An aspartate in a loop of MJ1548, a putative RNase from Methanocaldococcus jannaschii, sits between a histidine and a valine in the site considered here. Nearby helices add nonpolar side chains and a second aspartate. The binder is a 119-residue nanobody.

Target sequence: MRLQKGLYYISLQVCVDITMDVVAMLVKDIGLNVEDDYTNIKKLLKHDVITKDEATLLKQYNRLRNAIVHKYDKIKLRSCKRRFKKN

Starting nanobody: QVQLVESGGGVVQPGRSLRLSCAASGFTFSSYAMGWYRQAPGKQRELVAYIGRSGSTTRYADSVKGRFTISRDNSKNTMYLQMNSLKPEDTAVYYCARLGLRDFGYHYWGQGTQVTVSS

Folding the sequences together gives this model.
Amino acid sequence: MRLQKGLYYISLQVCVDITMDVVAMLVKDIGLNVEDDYTNIKKLLKHDVITKDEATLLKQYNRLRNAIVHKYDKIKLRSCKRRFKKN
Amino acid sequence: QVQLVESGGGVVQPGRSLRLSCAASGFTFSSYAMGWYRQAPGKQRELVAYIGRSGSTTRYADSVKGRFTISRDNSKNTMYLQMNSLKPEDTAVYYCARLGLRDFGYHYWGQGTQVTVSS
Repeated sequence: MRLQKGLYYISLQVCVDITMDVVAMLVKDIGLNVEDDYTNIKKLLKHDVITKDEATLLKQYNRLRNAIVHKYDKIKLRSCKRRFKKN
Repeated sequence: QVQLVESGGGVVQPGRSLRLSCAASGFTFSSYAMGWYRQAPGKQRELVAYIGRSGSTTRYADSVKGRFTISRDNSKNTMYLQMNSLKPEDTAVYYCARLGLRDFGYHYWGQGTQVTVSS
């Protein structure tokens, strides 16, 4: 259970990171400078590449990822080395 | 199936004009930003121009500003590139591309149309 919970949070973080990488690639591909994740989302919205609803969702994902990274930085390293407690 | 079909390329003399078209099918055209890219022999594909979903937002490469105009007609599922004052440096295969977050960083590309500017 705790190992599965740790793997779940790592999987969520990776999915959000991949999504933010896609945002950055789009910013680059329309000829704009790539910056931090929130700025990149705003650029795509300003340039009418994404909708307001999509921008809102992306910002929420970024907030979730940042909260997970802050809370579980030490756990993330330990979870990669420790695989089981309740398997 | 997403399809993008470019047309309007050809061989022209320097200083002349061409108008490229990109016919889109298989998706909701008005929901996507679109772009024109070009690739000259031995070079990487580069942005020429992009246009936002509604058509009100555009951006151009410095090398084509003032000479090229991108536009779209969402009722006809078609994007256009008006190319004026063509130069030999504009010689390339021109591709239209769909720009989409939901494509996971992949752009759907047309097969390209050749533009050759030479004496």

All structures and binding outcomes here are computed, not measured. Numbering runs sequentially along each chain and follows no antibody scheme. Each variant is made from the best design so far, called the parent sequence.

## Y50I and F104N

Binder Tyr50, in CDR2, rests against target Ile30 and His47 and hydrogen-bonds to the histidine, while Phe104, in CDR3, only grazes target Val22. If Y50I and F104N are introduced together, binding is predicted to improve.

Ile50 keeps both packing partners without the hydrogen bond, and Asn104 remains peripheral. Binder Arg59 gains contact with His47 and a hydrogen bond to the Ile30 backbone. A smaller residue at 50 may let CDR2 settle closer, but neither substitution can be credited alone. Both are carried forward.

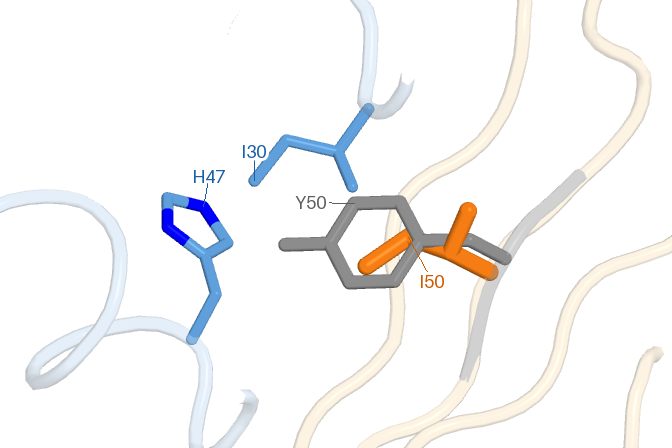
Y50I with target Ile30 and His47, showing the old side chain in gray, the new one in orange and target residues in blue. Each close-up shows one of several predicted models, with close polar atoms joined by dashes; the text goes by what most predictions agree on, which may be fewer bonds.

## G52N

Binder Gly52, in CDR2, lies just within reach of target His47 and Asp48. Under G52N, predicted binding is far worse. No reliable pose emerges, so the cause is uncertain, but the loop may need glycine's small size or backbone freedom. Gly52 stays.

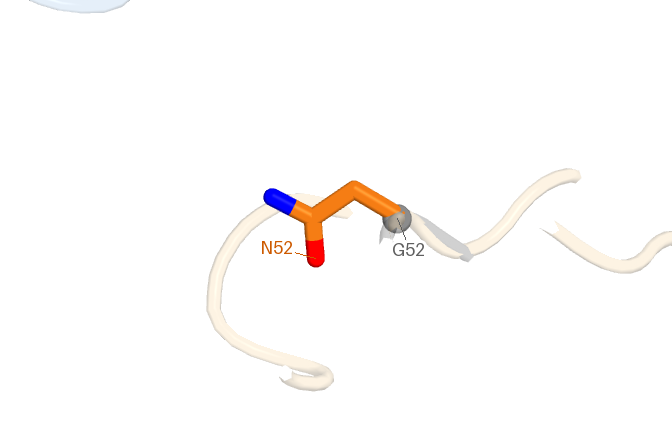
G52N, with the parent binder superimposed on the new pose.

## T57R

Thr57, also in CDR2, leans on target His47. The binder with T57R roughly matches the parent sequence in predicted binding. Arg57 reaches both His47 and the loop aspartate, Asp48, but forms no salt bridge. CDR3 also gains contacts with target Val22 and Asn87, apparently to little effect. The substitution is not kept.

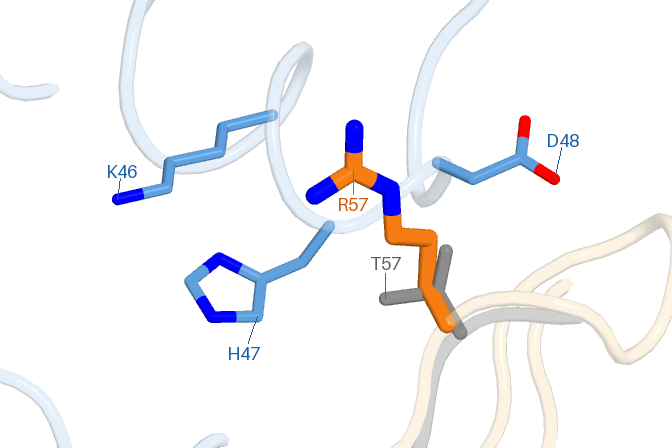
T57R beside target Lys46, His47 and Asp48.

## G52W

G52W puts the largest side chain where the binder's glycine skims target His47 and Asp48. All told, this variant is predicted to bind far more weakly, and it cannot be placed with confidence. Two very different replacements now fare alike, suggesting a need for glycine itself, which is retained.

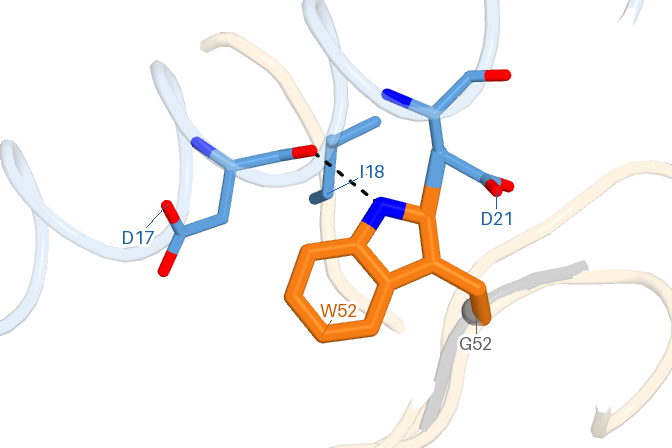
G52W with target Asp17, Ile18 and Asp21, the parent binder overlaid on the new pose.

## A33L

The methyl group of binder Ala33, in CDR1, meets target Val49. Consider A33L, which greatly worsens computed binding and leaves no dependable pose. Leucine suits valine chemically, so the likely difficulty is size: alanine may already fill the available space. The parent sequence stands.

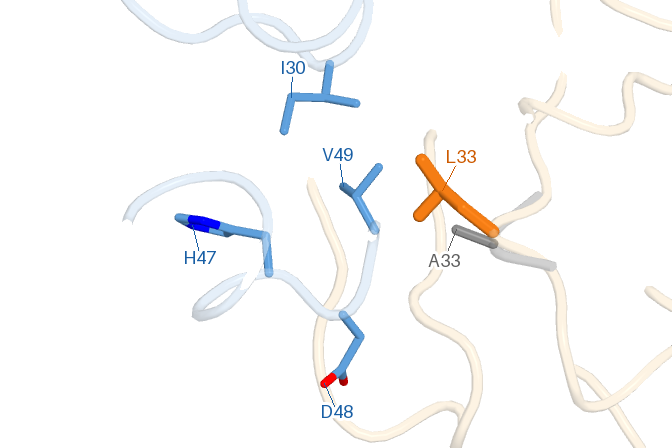
A33L near target Ile30, His47, Asp48 and Val49.

## H107R

Binder His107, in CDR3, lies against the target's helical Asp29 and hydrogen-bonds to it. Should the binder carry H107R, its affinity is expected to rise.

Arg107 keeps the packing and forms a salt bridge with Asp29. Its flexible, positively charged side chain plausibly presents hydrogen-bond donors to the carboxylate better than the histidine ring does. H107R joins the parent sequence.

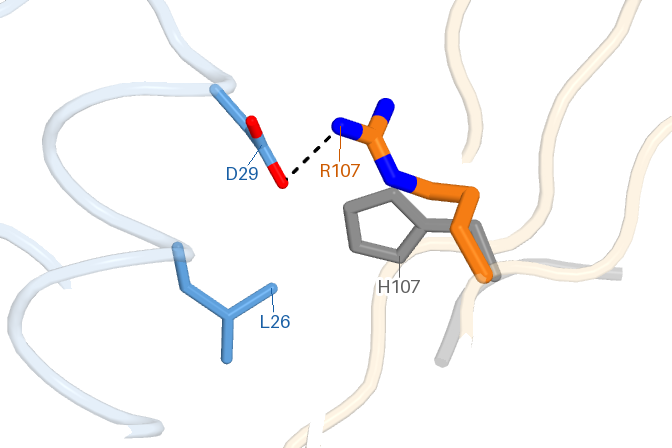
H107R with target Leu26 and Asp29.

## I50M and R107N

Binder Ile50 contacts target Ile30 and His47, and Arg107 pairs with Asp29. If I50M and R107N are introduced, predicted binding stays about the same.

Met50 keeps only Ile30, and Asn107 hydrogen-bonds to Asp29. Binder Asn104 closes on target Val22, while Leu101 loses target Leu58. A neutral donor may serve at 107, or the two substitutions may offset each other. Neither is carried forward.

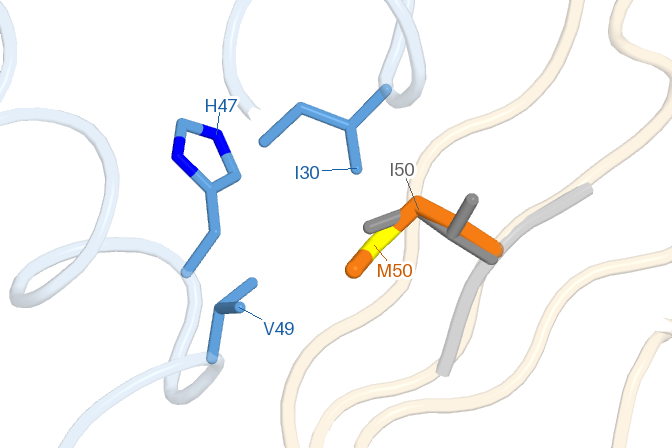
I50M beside target Ile30, His47 and Val49.

## R53A and R107A

Binder Arg53, in CDR2, holds target Asp48 through a salt bridge and hydrogen bonds involving both backbones, and also rests on Thr51. Arg107 pairs with target Asp29. Under R53A and R107A together, modelled binding is far worse.

The pose shifts and both salt bridges vanish. Ala53 hardly reaches Asp48, and Ala107 meets target Phe84 instead of Asp29. Binder Ser54 loses its hydrogen bonds to Asp48, and Ala33 leaves Val49. The charge pairs probably help orient the nanobody, though this variant cannot apportion the loss. Both arginines stay.

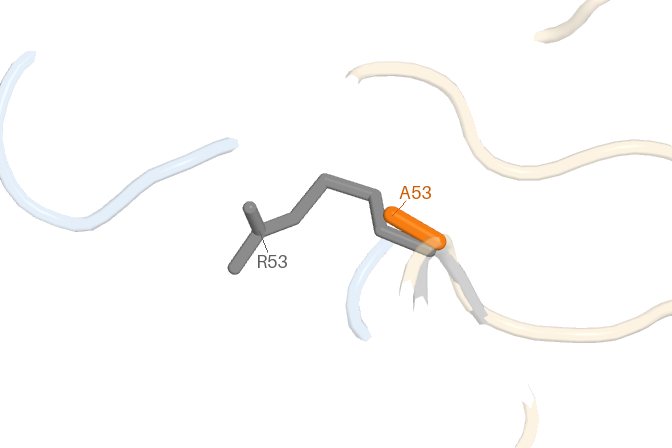
R53A, with the parent binder superimposed on the new pose.

## A33M

A33M replaces the binder's alanine against target Val49 with a long, unbranched side chain. This binder is predicted to fall far short of the parent sequence, and it yields no trustworthy pose. Even a flexible nonpolar residue seems too large here, so Ala33 remains.

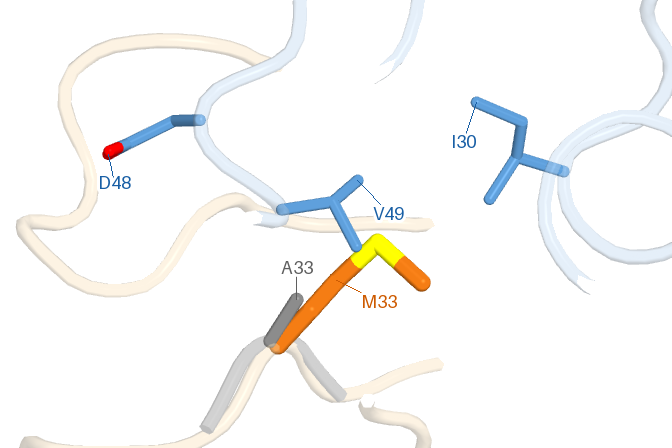
A33M near target Ile30, Asp48 and Val49.

## G100W

Binder Gly100, in CDR3, brushes target Leu26. All told, the G100W variant binds far more weakly in the predictions and is set aside.

Trp100 makes only glancing contacts with target Leu26, Glu54, Arg83 and Asn87. Framework Arg45 gains a salt bridge to Asp29, but binder Arg53 loses its own to Asp48, along with its packing against Thr51. The indole may disturb the fit of CDR2 without finding a pocket of its own.

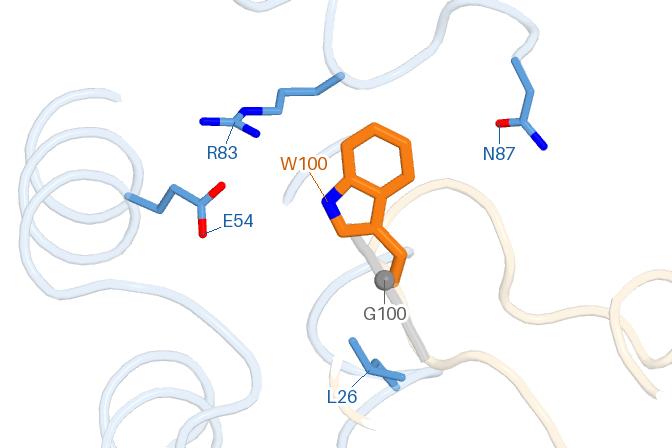
G100W with target Leu26, Glu54, Arg83 and Asn87, the parent binder overlaid on the new pose.

## L99R

Binder Leu99, in CDR3, lightly touches target Leu26, Ile30 and Val49. Consider L99R, which worsens predicted binding.

Arg99 lies along target Met25, Leu26 and Asp29, forming a salt bridge with the last, while binder Leu101 trades target Ile50 for Glu54. The new charge pair apparently does not repay the disturbance to a nonpolar patch. Leu99 is kept.

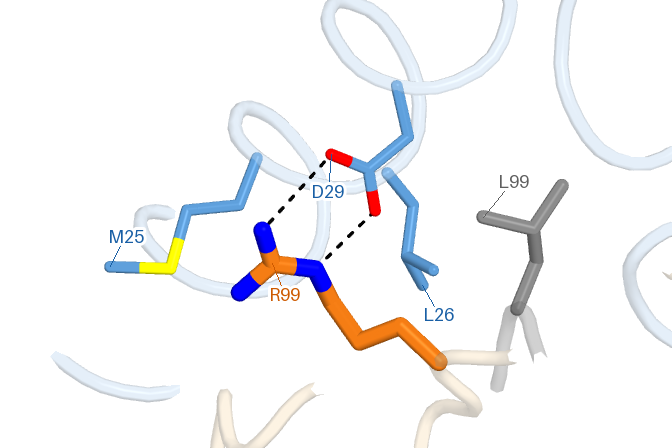
L99R with target Met25, Leu26 and Asp29, the parent binder overlaid on the new pose.

## R53S and G105L

Binder Arg53 engages target Asp48 and Thr51, whereas Gly105, in CDR3, scarcely meets Val22 and Met25. Should the binder carry R53S and G105L, its computed affinity falls sharply.

Ser53 only grazes Asp48, and Ser54 again loses its hydrogen bonds there. Leu105 and Asn104 both settle against target Val22, but these gains seem unable to replace the Asp48 network. Neither substitution is adopted.

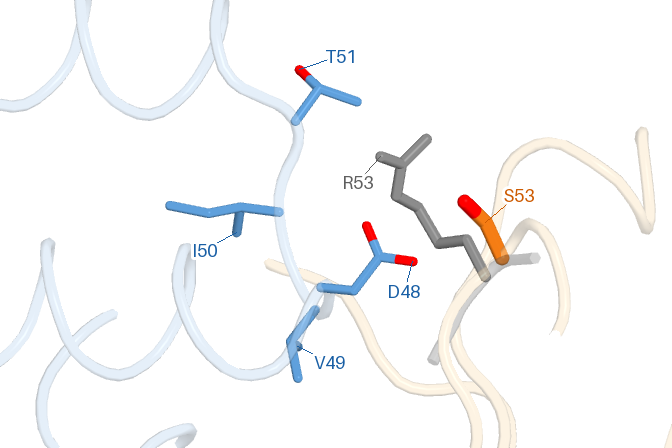
R53S beside target Asp48, Val49, Ile50 and Thr51.

## L99W

Binder Leu99 borders the target's Leu26, Ile30 and Val49. If L99W is introduced, binding is predicted to weaken greatly. With no credible pose, contacts cannot explain the result. Tryptophan and arginine are both larger than leucine, so space may be limiting. The parent sequence is unchanged.

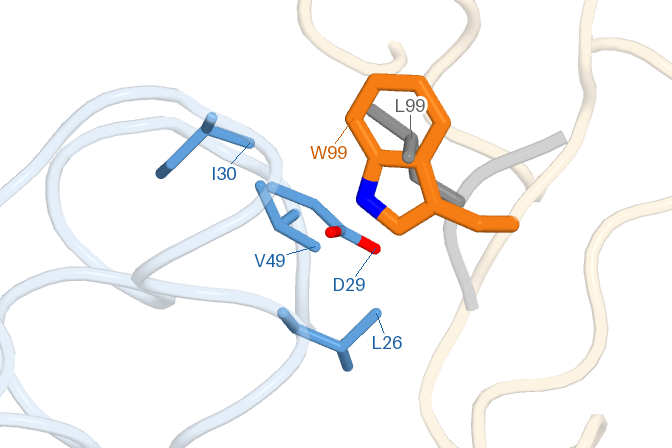
L99W near target Leu26, Asp29, Ile30 and Val49.

## R53S

Here the binder's Arg53, partner of target Asp48 and Thr51, is replaced alone. Under R53S, predicted binding is far worse.

Ser53 keeps only a marginal contact, and Ser54 no longer hydrogen-bonds to Asp48, although binder Thr57 now does. Replacing the arginine is thus sufficient for a large loss, probably because it both pairs with the carboxylate and positions the neighboring backbone and serine. Arg53 is retained.

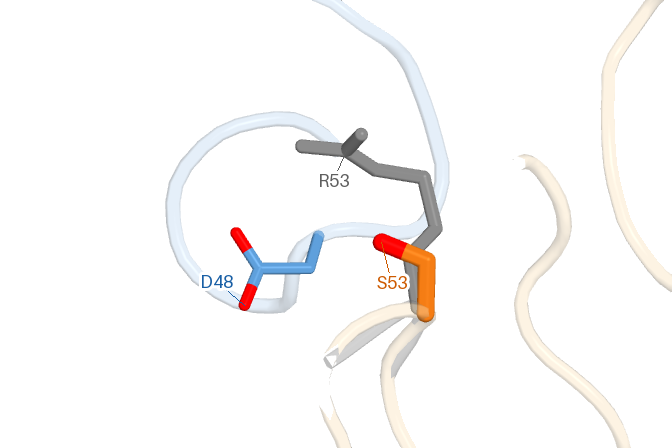
R53S with target Asp48, the parent binder overlaid on the new pose.

## N104L

Binder Asn104, inherited from the first variant, makes only faint contact with target Val22. The binder with N104L is predicted to slightly outbind the parent sequence. Leu104 nestles against target Val22 and Phe84, nonpolar groups that likely suit leucine better than an amide. The substitution is kept.

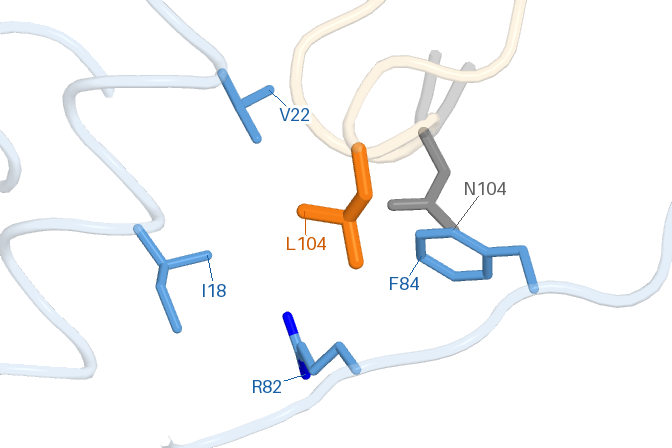
N104L among target Ile18, Val22, Arg82 and Phe84.

## What the target favors

The best design differs from the start by Y50I, F104L and H107R. It is predicted to bind far better than the starting nanobody, with moderate confidence in the modelled interface.

Final sequence: QVQLVESGGGVVQPGRSLRLSCAASGFTFSSYAMGWYRQAPGKQRELVAIIGRSGSTTRYADSVKGRFTISRDNSKNTMYLQMNSLKPEDTAVYYCARLGLRDLGYRYWGQGTQVTVSS

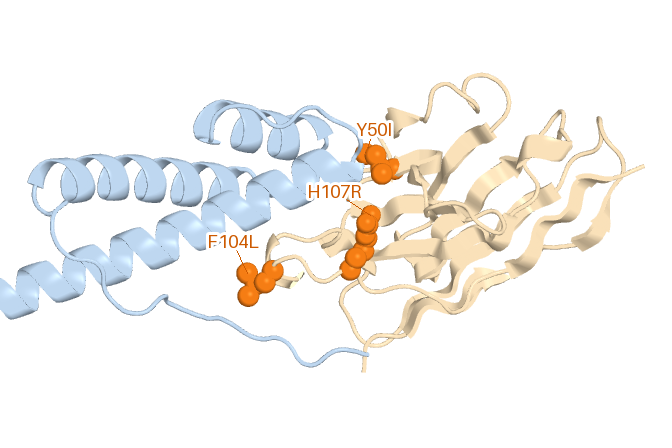
The final complex, with the target in pale blue, the binder in pale orange and the side chains changed from the start as orange spheres.

The predictions favor a partner for each of the two target aspartates. Asp48 calls for binder Arg53, supported by Ser54. Asp29 is better served by arginine than histidine at 107, although asparagine is tolerated alongside Met50. Around these polar contacts, medium-sized aliphatic residues suit the target: Ile50 against Ile30 and His47, Leu104 for a small gain against Val22 and Phe84, and the unvaried Leu101 against target Leu26, Ile50 and Leu58.

The predictions disfavor shortening binder Arg53, enlarging Ala33, Gly52 or Gly100, and putting arginine or tryptophan in place of Leu99. Sparse contact at a position does not imply room to grow, and an added salt bridge need not help when existing contacts are disturbed.